The site targeted on the PRC barrel domain of Shewanella putrefaciens ribosome maturation factor RimM is mostly loop and largely polar. A binder must pair with backbone groups, hydroxyls and charges of both signs in competition with water, with only a few hydrophobic side chains to bury.

Target sequence: EDEFYWRDLIGCEVVNTTGYNMGIVDQIVETGSNDVLLVKANAKDSFGKVERMIPFVPEQFIKTVDVQGKQILVDWDPDF

Starting antibody Fv: VH: QVQLQESGPGLVKPSETLSLTCTVSGFSISSANWHWVRQAPGKGLEWLGVIYKTGITDYNTPFTSRLTISVDTSKNQFSLKLSSVTAADTAVYYCAREEKLAFLHWGQGTLVTVSS VL: EIVLTQSPDFQSVTPKEKVTITCRASQSIYYSLHWYQQKPDQSPKLLIKHASELLSGIPSRFSGSGSGTDFTLTINSLEAEDAATYYCQQSFDDPRTFGQGTKLEIK

Computed backbone of the complex, before any changes:
């Protein structure tokens, strides 16, 4: 299966391509264009972020989605 | 130019508290994550802990009950307190500034000896 | 806790030779590995960050490679001033950890 429900993404760990843990998906904000992952940053965030808003754009920003492993790999600057 | 300098007593008695301060110049202490690392004589580097720019601390597992890292923004300093020391805590202590997850700036190190 | 194992522990090396130091992580750390050089009685000095990014001012004879669990620091033509202890360090997870170190001496 290559499909998933948006609610299955909630609670997934978000890691960027260099290996930095960006936080946990808290919410998905649905829009008329790209939906957005609202990622609650780790309390120990190295970049001082409380949350990150990452557009759900497959291939460009979202590299892999592993619902069973509860991990999403993103190409995103953690300091953005 | 960012400079870090450790200061504190070089000799501490067993069971007492080791207290060190890192003075930061050329950079605001509130804008980075600050680490303590130590090195026992002839041994490798051991990470002790961090204070993140958010004020959150994280300590290496063996030290969670004995270690406190804190910041004094008015003096542009952060400090280390390690309680109940033994001879095994004899080491050179370094403070370090994290930049993009790596330790870019280091203090010169200060030797602390734990002895009766 | 992520364990970093360096190899070799010690190497006696002739100038101008190529030196390879390896660092193996106990789990994947992606590219979150950094290399430091420490000369006697000095603080560690950052050489390479994120596996392969050479710091400004570091000689180009130094390079890094690898990802996941296996990483390599290479000194392409060893100079006498490169005699030092080299440490890898991961920033993937707290506690941050260092490898045990690799000491290079000049023959």
């Amino acid at each position: 299966e290559d499909e998933f429900y948006w609610r299955d993404l909630i609670g997934c760990e978000v890691v960027n391509t260099t290996g930095y843990n960006m936080g946990i998906v808290d919410q998905i904000v649905e829009t008329g264009s790209n939906d957005v992952l609202l990622v609650k940053a780790n309390a120990k965030d190295s970049f001082g972020k409380v949350e990150r808003m990452i557009p759900f754009v497959p291939e460009q920003f979202i590299k892999t989605v592993d619902v069973q492993g509860k991990q999403i790999l993103v190409d995103w600057d953690p300091d953005f | 130019q960012v400079q870090l300098q450790e200061s504190g007593p070089g000799l501490v008695k067993p069971s007492e508290t080791l207290s060190l301060t890192c003075t930061v110049s050329g950079f605001s202490i509130s804008s980075a994550n600050w680490h303590w690392v130590r090195q026992a004589p002839g041994k490798g580097l051991e990470w002790l802990g961090v204070i993140y720019k958010t004020g959150i601390t994280d300590y290496n597992t063996p030290f969670t009950s004995r270690l406190t890292i804190s910041v004094d923004t008015s003096k542009n300093q952060f400090s280390l307190k390690l309680s109940s020391v033994t001879a095994a805590d004899t080491a050179v202590y370094y403070c370090a500034r994290e930049e993009k997850l790596a330790f870019l700036h280091w203090g010169q190190g200060t030797l602390v000896t734990v002895s009766s | 806790e992520i364990v970093l194992t360096q190899s070799p522990d010690f190497q006696s090396v002739t100038p101008k030779e190529k030196v390879t130091i390896t660092c193996r992580a106990s789990q994947s750390i992606y590219y979150s590995l950094h290399w430091y050089q420490q000369k006697p009685d000095q603080s560690p000095k950052l050489l390479i960050k994120h596996a392969s990014e050479l710091l400004s001012g570091i000689p180009s004879r130094f390079s890094g490679s690898g990802s996941g669990t296996d990483f390599t620091l290479t000194i392409n033509s060893l100079e006498a001033e490169d005699a030092a202890t080299y440490y890898c360090q991961q920033s993937f997870d707290d506690p941050r950890t260092f490898g045990q170190g690799t000491k290079l001496e000049i023959k």

Every structure and outcome here is a computed view of the interface, and none is a laboratory measurement. Numbering is sequential along each chain. Antibody residues are marked heavy-chain or light-chain, and all others belong to the target.

At the start, the heavy chain holds the target loop from Ala43 to Gly48, while the light chain gathers around Thr18 and Gly19. Each trial mutates the template, meaning the best design so far.

## Trial 1

Heavy-chain Y52L replaces a tyrosine resting on target Lys44 and Ser46, while light-chain L55V and S91Y change residues with no stable contact. The variant is predicted to keep the template's affinity, and is not adopted. The leucine retains only Lys44, and the new tyrosine hydrogen-bonds to the Thr18 backbone, so gains and losses may cancel.

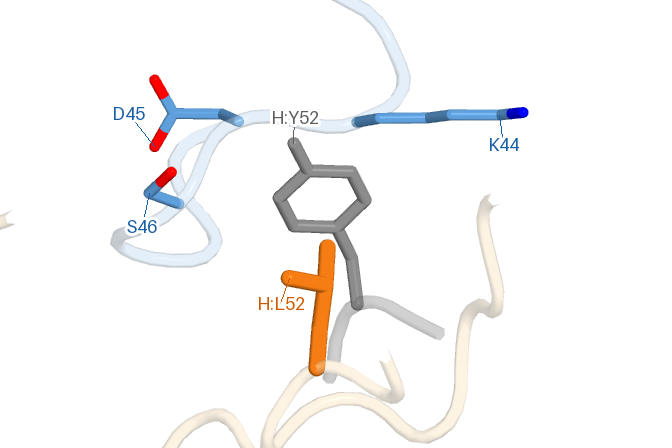
Heavy-chain Y52L, with the old side chain gray, the new one orange, and target Lys44, Asp45 and Ser46 blue. Throughout, dashed lines are the polar contacts of just the one model drawn; the description keeps to bonds found in a majority of the models.

## Trial 2

Heavy-chain Y52L and light-chain S91Y now come as a pair, replacing the same ring on Lys44 and Ser46 and the same idle serine. As a result, predicted affinity is probably lost. The pose shifts, the leucine touches only Ser46, and heavy-chain Asp58 loses its salt bridge to Lys44. Comparison with trial 1 suggests that light-chain L55V helps indirectly.

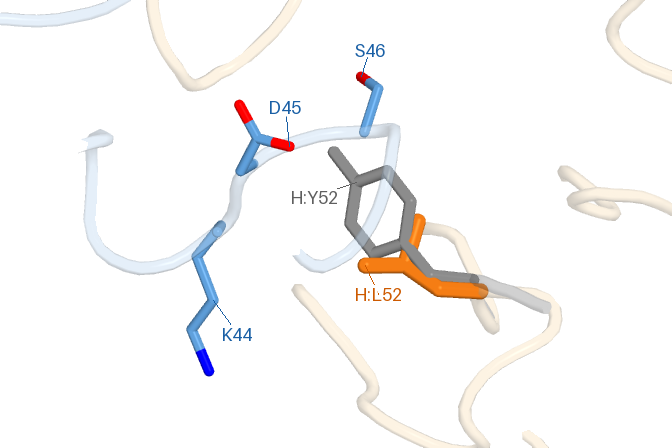
Heavy-chain Y52L near target Lys44 and Ser46, with the old binder laid onto the new pose.

## Trial 3

Heavy-chain K100R replaces a lysine that grazes Asp79, and light-chain S32G removes a hydroxyl bonded to the Thr18 backbone. The variant shows unchanged binding in the model, so the template stays. The arginine forms a salt bridge with Asp77, a gain possibly offset by lost hydrogen bonding to Thr18.

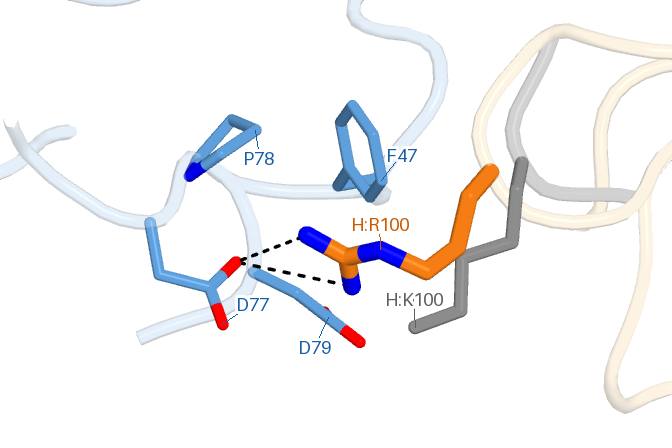
Heavy-chain K100R with target Phe47, Asp77 and Asp79.

## Trial 4

Heavy-chain K100R, at the lysine beside Asp79, is paired with heavy-chain S31R, at a serine without lasting contact. This variant is expected to gain affinity and becomes the template. Heavy-chain Arg100 pairs with Asp77 and lies against Phe47, both natural roles for a flat, charged guanidinium group. Heavy-chain Arg31 finds no partner, although neither mutation is tested alone.

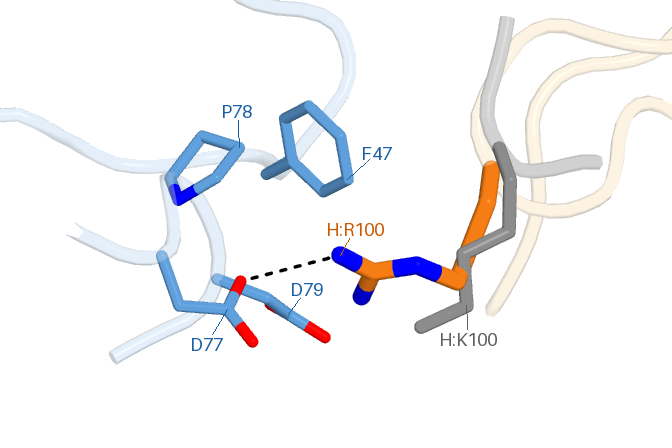
Heavy-chain K100R beside target Phe47 and Asp77.

## Trial 5

Light-chain Y30L replaces a ring spanning Val15, Thr18 and Gly19. Predicted affinity is lost as a result. Leucine keeps Val15 and Gly19 but misses Thr18, and some heavy-chain packing also disappears. The smaller side chain probably covers this patch less well on this template.

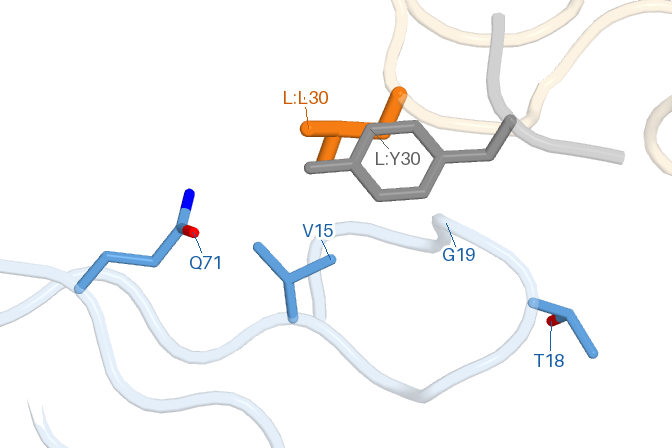
Light-chain Y30L with target Val15, Thr18 and Gly19.

## Trial 6

Heavy-chain R100F replaces the arginine on Phe47 and Asp77, and light-chain Y30F takes the hydroxyl from the ring over Val15, Thr18 and Gly19. The variant shows far poorer predicted binding. No reliable pose emerges. Phenylalanine can form neither a salt bridge nor a side-chain hydrogen bond, so either mutation could be responsible.

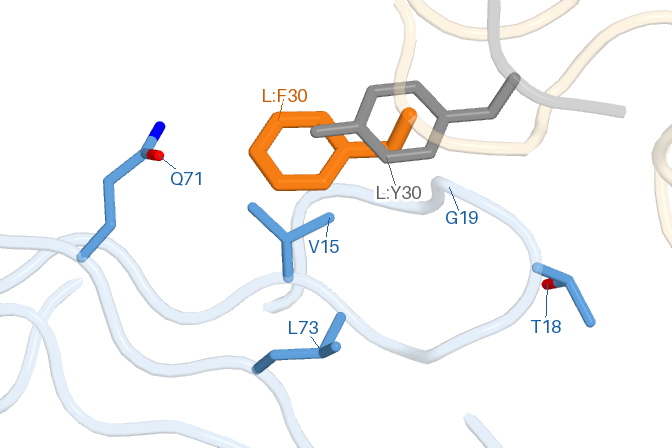
Light-chain Y30F with target Val15, Thr18 and Gln71.

## Trial 7

Heavy-chain K53W replaces a lysine lying on Phe47 and Gly48, while light-chain F92N and R96N change residues that brush Gly19 and Ser46, respectively. The variant is predicted to lose a great deal of affinity. The antibody sits differently, with the tryptophan on Lys40 and Val50 and neither asparagine engaged. The bulky indole may favor another surface, but its effect is not isolated.

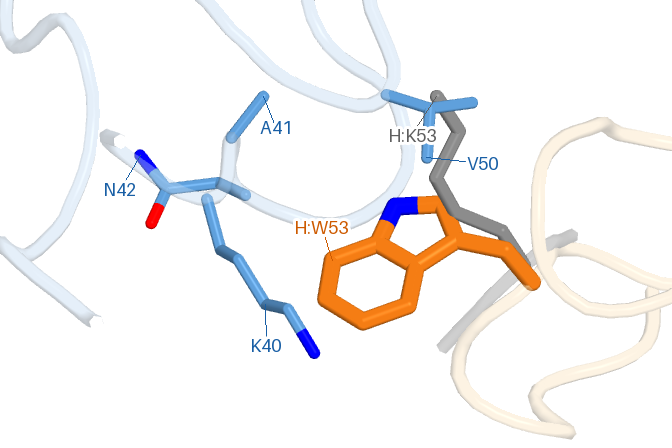
Heavy-chain K53W near target Lys40 and Val50, with the old binder laid onto the new pose.

## Trial 8

Heavy-chain Y52F alters the ring on Lys44 and Ser46, light-chain S32G a serine skimming Thr18, and light-chain L55I a residue without steady contact. As a result, computed affinity falls sharply. The model cannot place the antibody with confidence, so contacts offer no explanation. The missing hydroxyls or a more flexible glycine loop are possible causes.

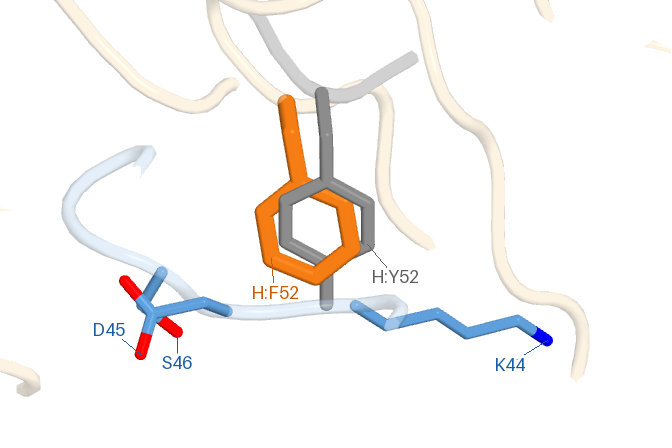
Heavy-chain Y52F with target Lys44, Asp45 and Ser46.

## Trial 9

Heavy-chain T54I replaces a threonine just reaching Ala43 and Gly48, and heavy-chain A32G trims a noncontacting alanine. The variant shows poorer modelled binding. Isoleucine settles on Gly48, while light-chain Tyr30 trades Thr18 for Gln71 and Leu73. These contacts do not readily explain the loss.

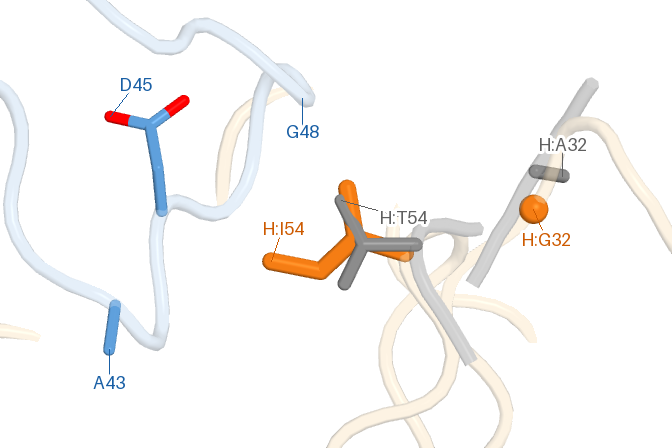
Heavy-chain T54I and A32G with target Ala43, Asp45 and Gly48.

## Trial 10

Light-chain S91Y alone enlarges a serine that has no regular target partner. The variant is expected to lose a little affinity. The tyrosine only grazes Thr18, and light-chain Tyr30 leaves Val15 while bonding to Gln71. The added bulk may disturb its neighbors while burying little surface itself.

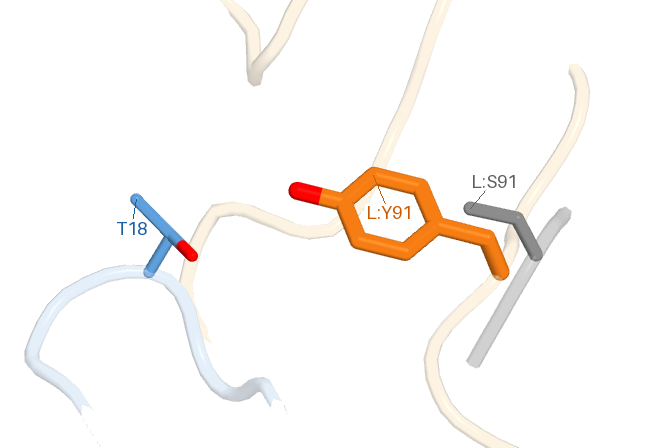
Light-chain S91Y beside target Thr18.

## Trial 11

Heavy-chain D58W replaces the aspartate salt-bridged to Lys44, and light-chain Y30L the ring on Val15, Thr18 and Gly19. As a result, much predicted affinity is lost. Tryptophan still touches Lys44 but cannot balance its charge, and the leucine keeps only Gly19. The drop exceeds that of light-chain Y30L alone, suggesting that the aspartate matters.

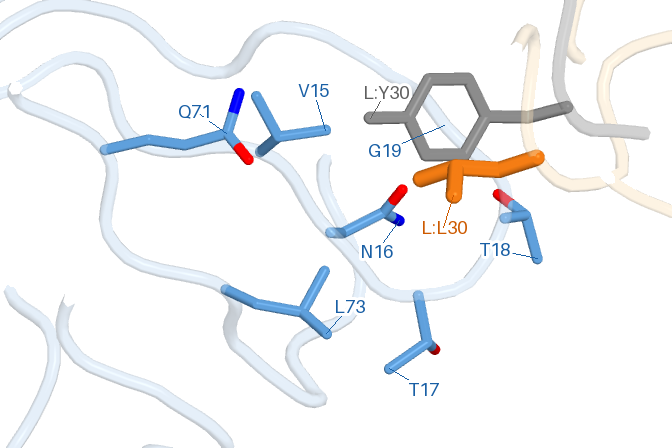
Light-chain Y30L with target Val15, Gly19 and Leu73.

## Trial 12

Heavy-chain R100K reverts the arginine on Phe47 and Asp77. It comes with light-chain Y31F, at a residue that touches Thr18 and bonds to it backbone to backbone, and light-chain P95L, at a noncontacting proline. The variant shows poorer computed binding. Phenylalanine preserves both Thr18 interactions, whereas lysine fails to pair with Asp77, making the reversion the likeliest cause.

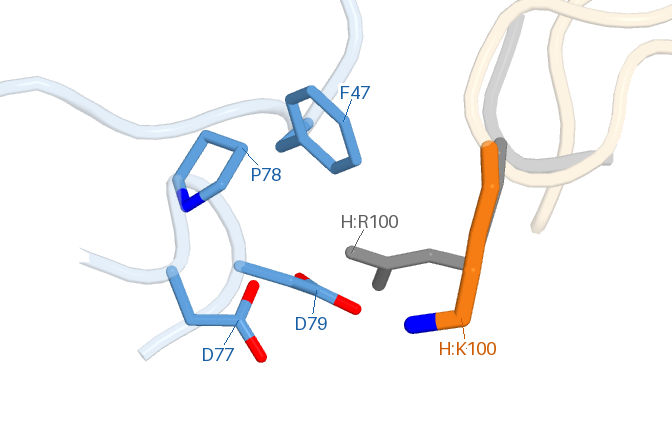
Heavy-chain R100K with target Phe47, Asp77 and Asp79.

## Trial 13

Light-chain Y31K replaces the tyrosine that leans on Thr18 and shares a backbone hydrogen bond with it. The variant is predicted to gain affinity and becomes the template. Lysine keeps both interactions, and light-chain Ser32 adds a backbone bond to Thr18. The ring appears dispensable, and a positive charge may suit this acidic domain, although no new salt bridge appears.

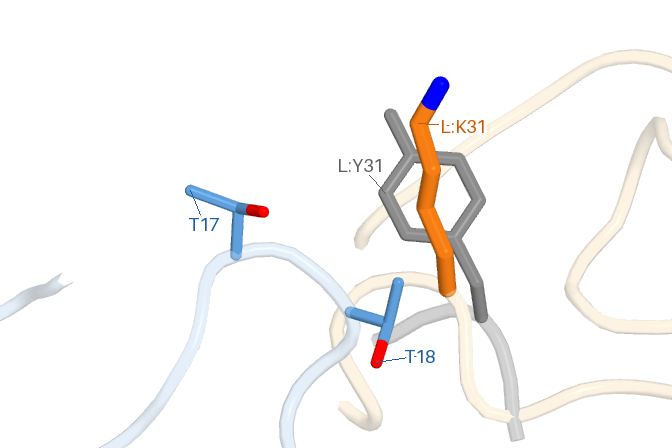
Light-chain Y31K beside target Thr17 and Thr18.

## Trial 14

Heavy-chain R100N replaces the partner of Asp77, and light-chain Y30Q the tyrosine covering Val15, Thr18 and Gly19 and bonded to Gln71. Predicted affinity drops steeply as a result. No dependable pose is found. Neutral amides plausibly replace neither the charge nor the broad ring, but the two effects cannot be separated.

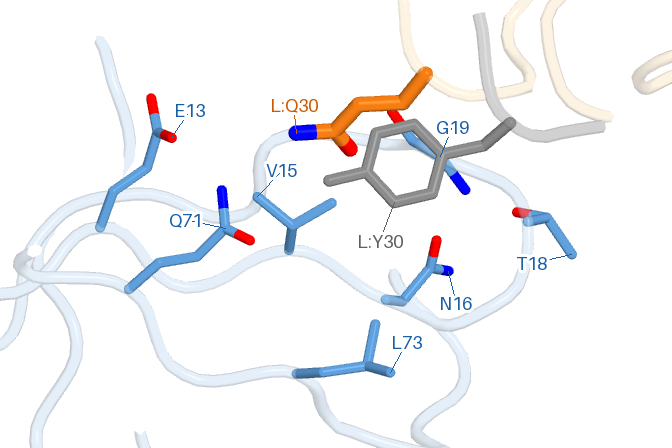
Light-chain Y30Q with target Val15, Gly19 and Gln71.

## Trial 15

Heavy-chain A32G alone removes a methyl group that makes no steady target contact. The variant shows unchanged predicted binding and is not kept. Glycine also stays off the target, while Ala43 exchanges packing with heavy-chain Ile56 for a backbone hydrogen bond to heavy-chain Thr54. This points to heavy-chain T54I as the liability in trial 9, though the template has since changed.

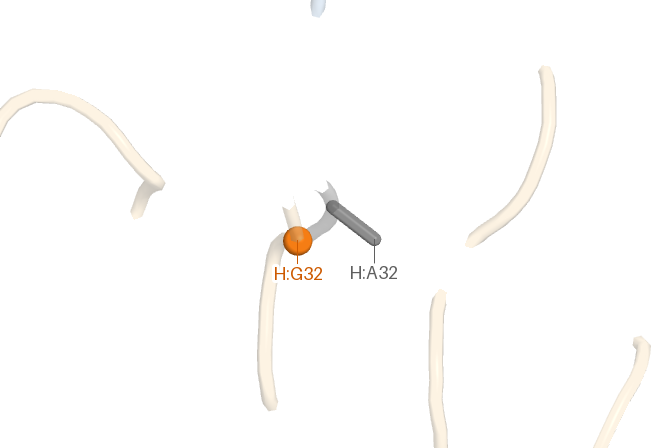
Close-up of heavy-chain A32G, with no target residue near enough to draw.

## Trial 16

Light-chain L33V, L55V and S91Y all change residues lacking stable contact with the target. The variant is expected to gain slightly in affinity and becomes the template. The tyrosine skims Thr18, and light-chain His50 now rests on that threonine. Since light-chain S91Y alone is slightly unfavorable in trial 10, the smaller valines, which contact no target residue, may help accommodate the ring.

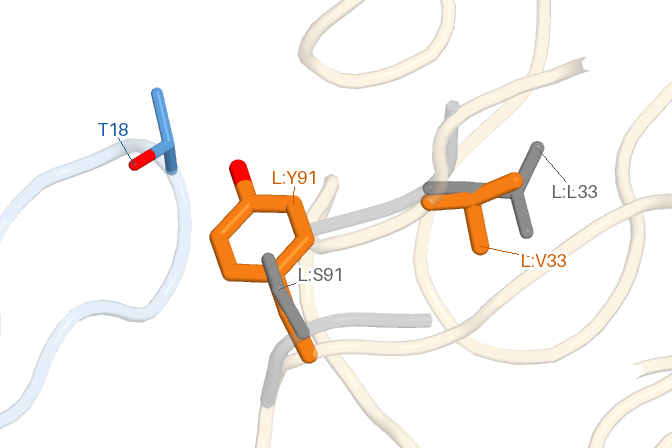
Light-chain S91Y and L33V with target Thr18.

## Trial 17

Heavy-chain Y52L replaces the ring on Lys44 and Ser46, and light-chain P95T a proline without a target partner. As a result, modelled affinity falls greatly. Leucine keeps only Lys44, heavy-chain Glu98 loses its bond to Ser46, and heavy-chain Ile56 leaves Ala43 and Lys44. The grip on this loop seems to loosen. Trial 1 tolerates the same leucine, however, so the lost proline or the newer template may contribute.

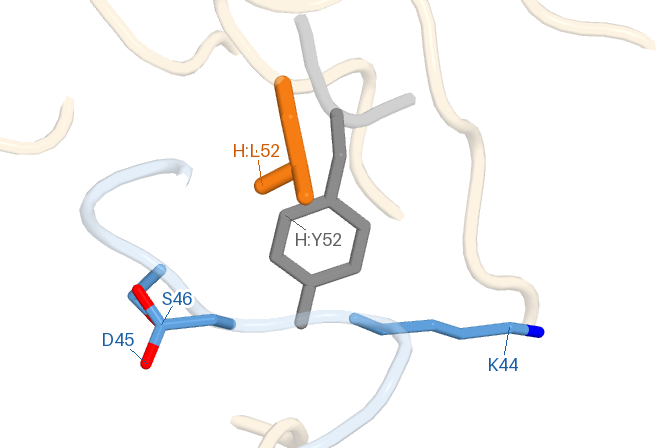
Heavy-chain Y52L with target Lys44, Asp45 and Ser46.

## Trial 18

Light-chain Y30L replaces a tyrosine that now covers Val15, Thr18, Gly19 and Leu73 and bonds to Gln71. The variant shows unchanged binding in the prediction, so the template stays. Leucine touches only Gly19, but light-chain Tyr91 gains a hydrogen bond to Thr18. That tyrosine is absent in trial 5 and may compensate here.

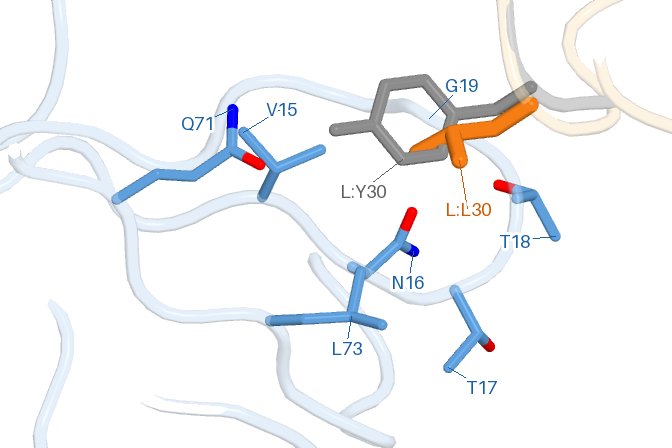
Light-chain Y30L with target Val15, Thr18, Gly19 and Gln71.

## The resulting design

The best design comes from trial 16 and carries heavy-chain S31R and K100R with light-chain Y31K, L33V, L55V and S91Y. It is predicted to bind far better than the starting antibody, with moderate confidence in the modelled interface.

Final sequence: VH: QVQLQESGPGLVKPSETLSLTCTVSGFSISRANWHWVRQAPGKGLEWLGVIYKTGITDYNTPFTSRLTISVDTSKNQFSLKLSSVTAADTAVYYCAREERLAFLHWGQGTLVTVSS VL: EIVLTQSPDFQSVTPKEKVTITCRASQSIYKSVHWYQQKPDQSPKLLIKHASELVSGIPSRFSGSGSGTDFTLTINSLEAEDAATYYCQQYFDDPRTFGQGTKLEIK

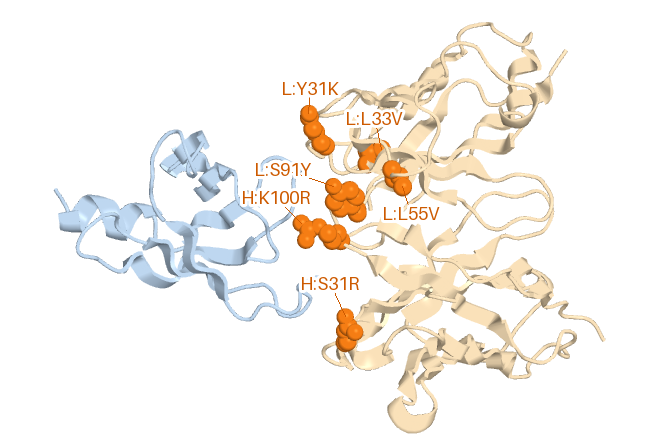
The final complex, with the target pale blue, the antibody pale orange and the mutated side chains as orange spheres.

## What the target wants

On the heavy chain, the predictions favor matched charges: heavy-chain Arg100 facing target Asp77 and Asp79, and heavy-chain Asp58 facing Lys44. Target Ser46 takes hydrogen bonds from heavy-chain Asn33 and Glu98, with heavy-chain Tyr52 alongside. Heavy-chain Ile56 lies on target Ala43 and Lys44, and heavy-chain Leu101 on target Tyr20 and Phe47, though neither hydrophobic position is tested.

On the light chain, they favor backbone pairing with target Thr18 through light-chain Lys31 and Ser32, with the lysine preferred to tyrosine. Light-chain Tyr30 is the safest cover for target Val15, Gly19, Gln71 and Leu73, since tolerance for leucine depends on the template.

The predictions argue against neutralizing either heavy-chain salt-bridge partner, replacing heavy-chain Tyr52, or putting larger hydrophobic residues at heavy-chain positions 53 and 54. These warnings rest on combined mutations, so each is less certain for any one position.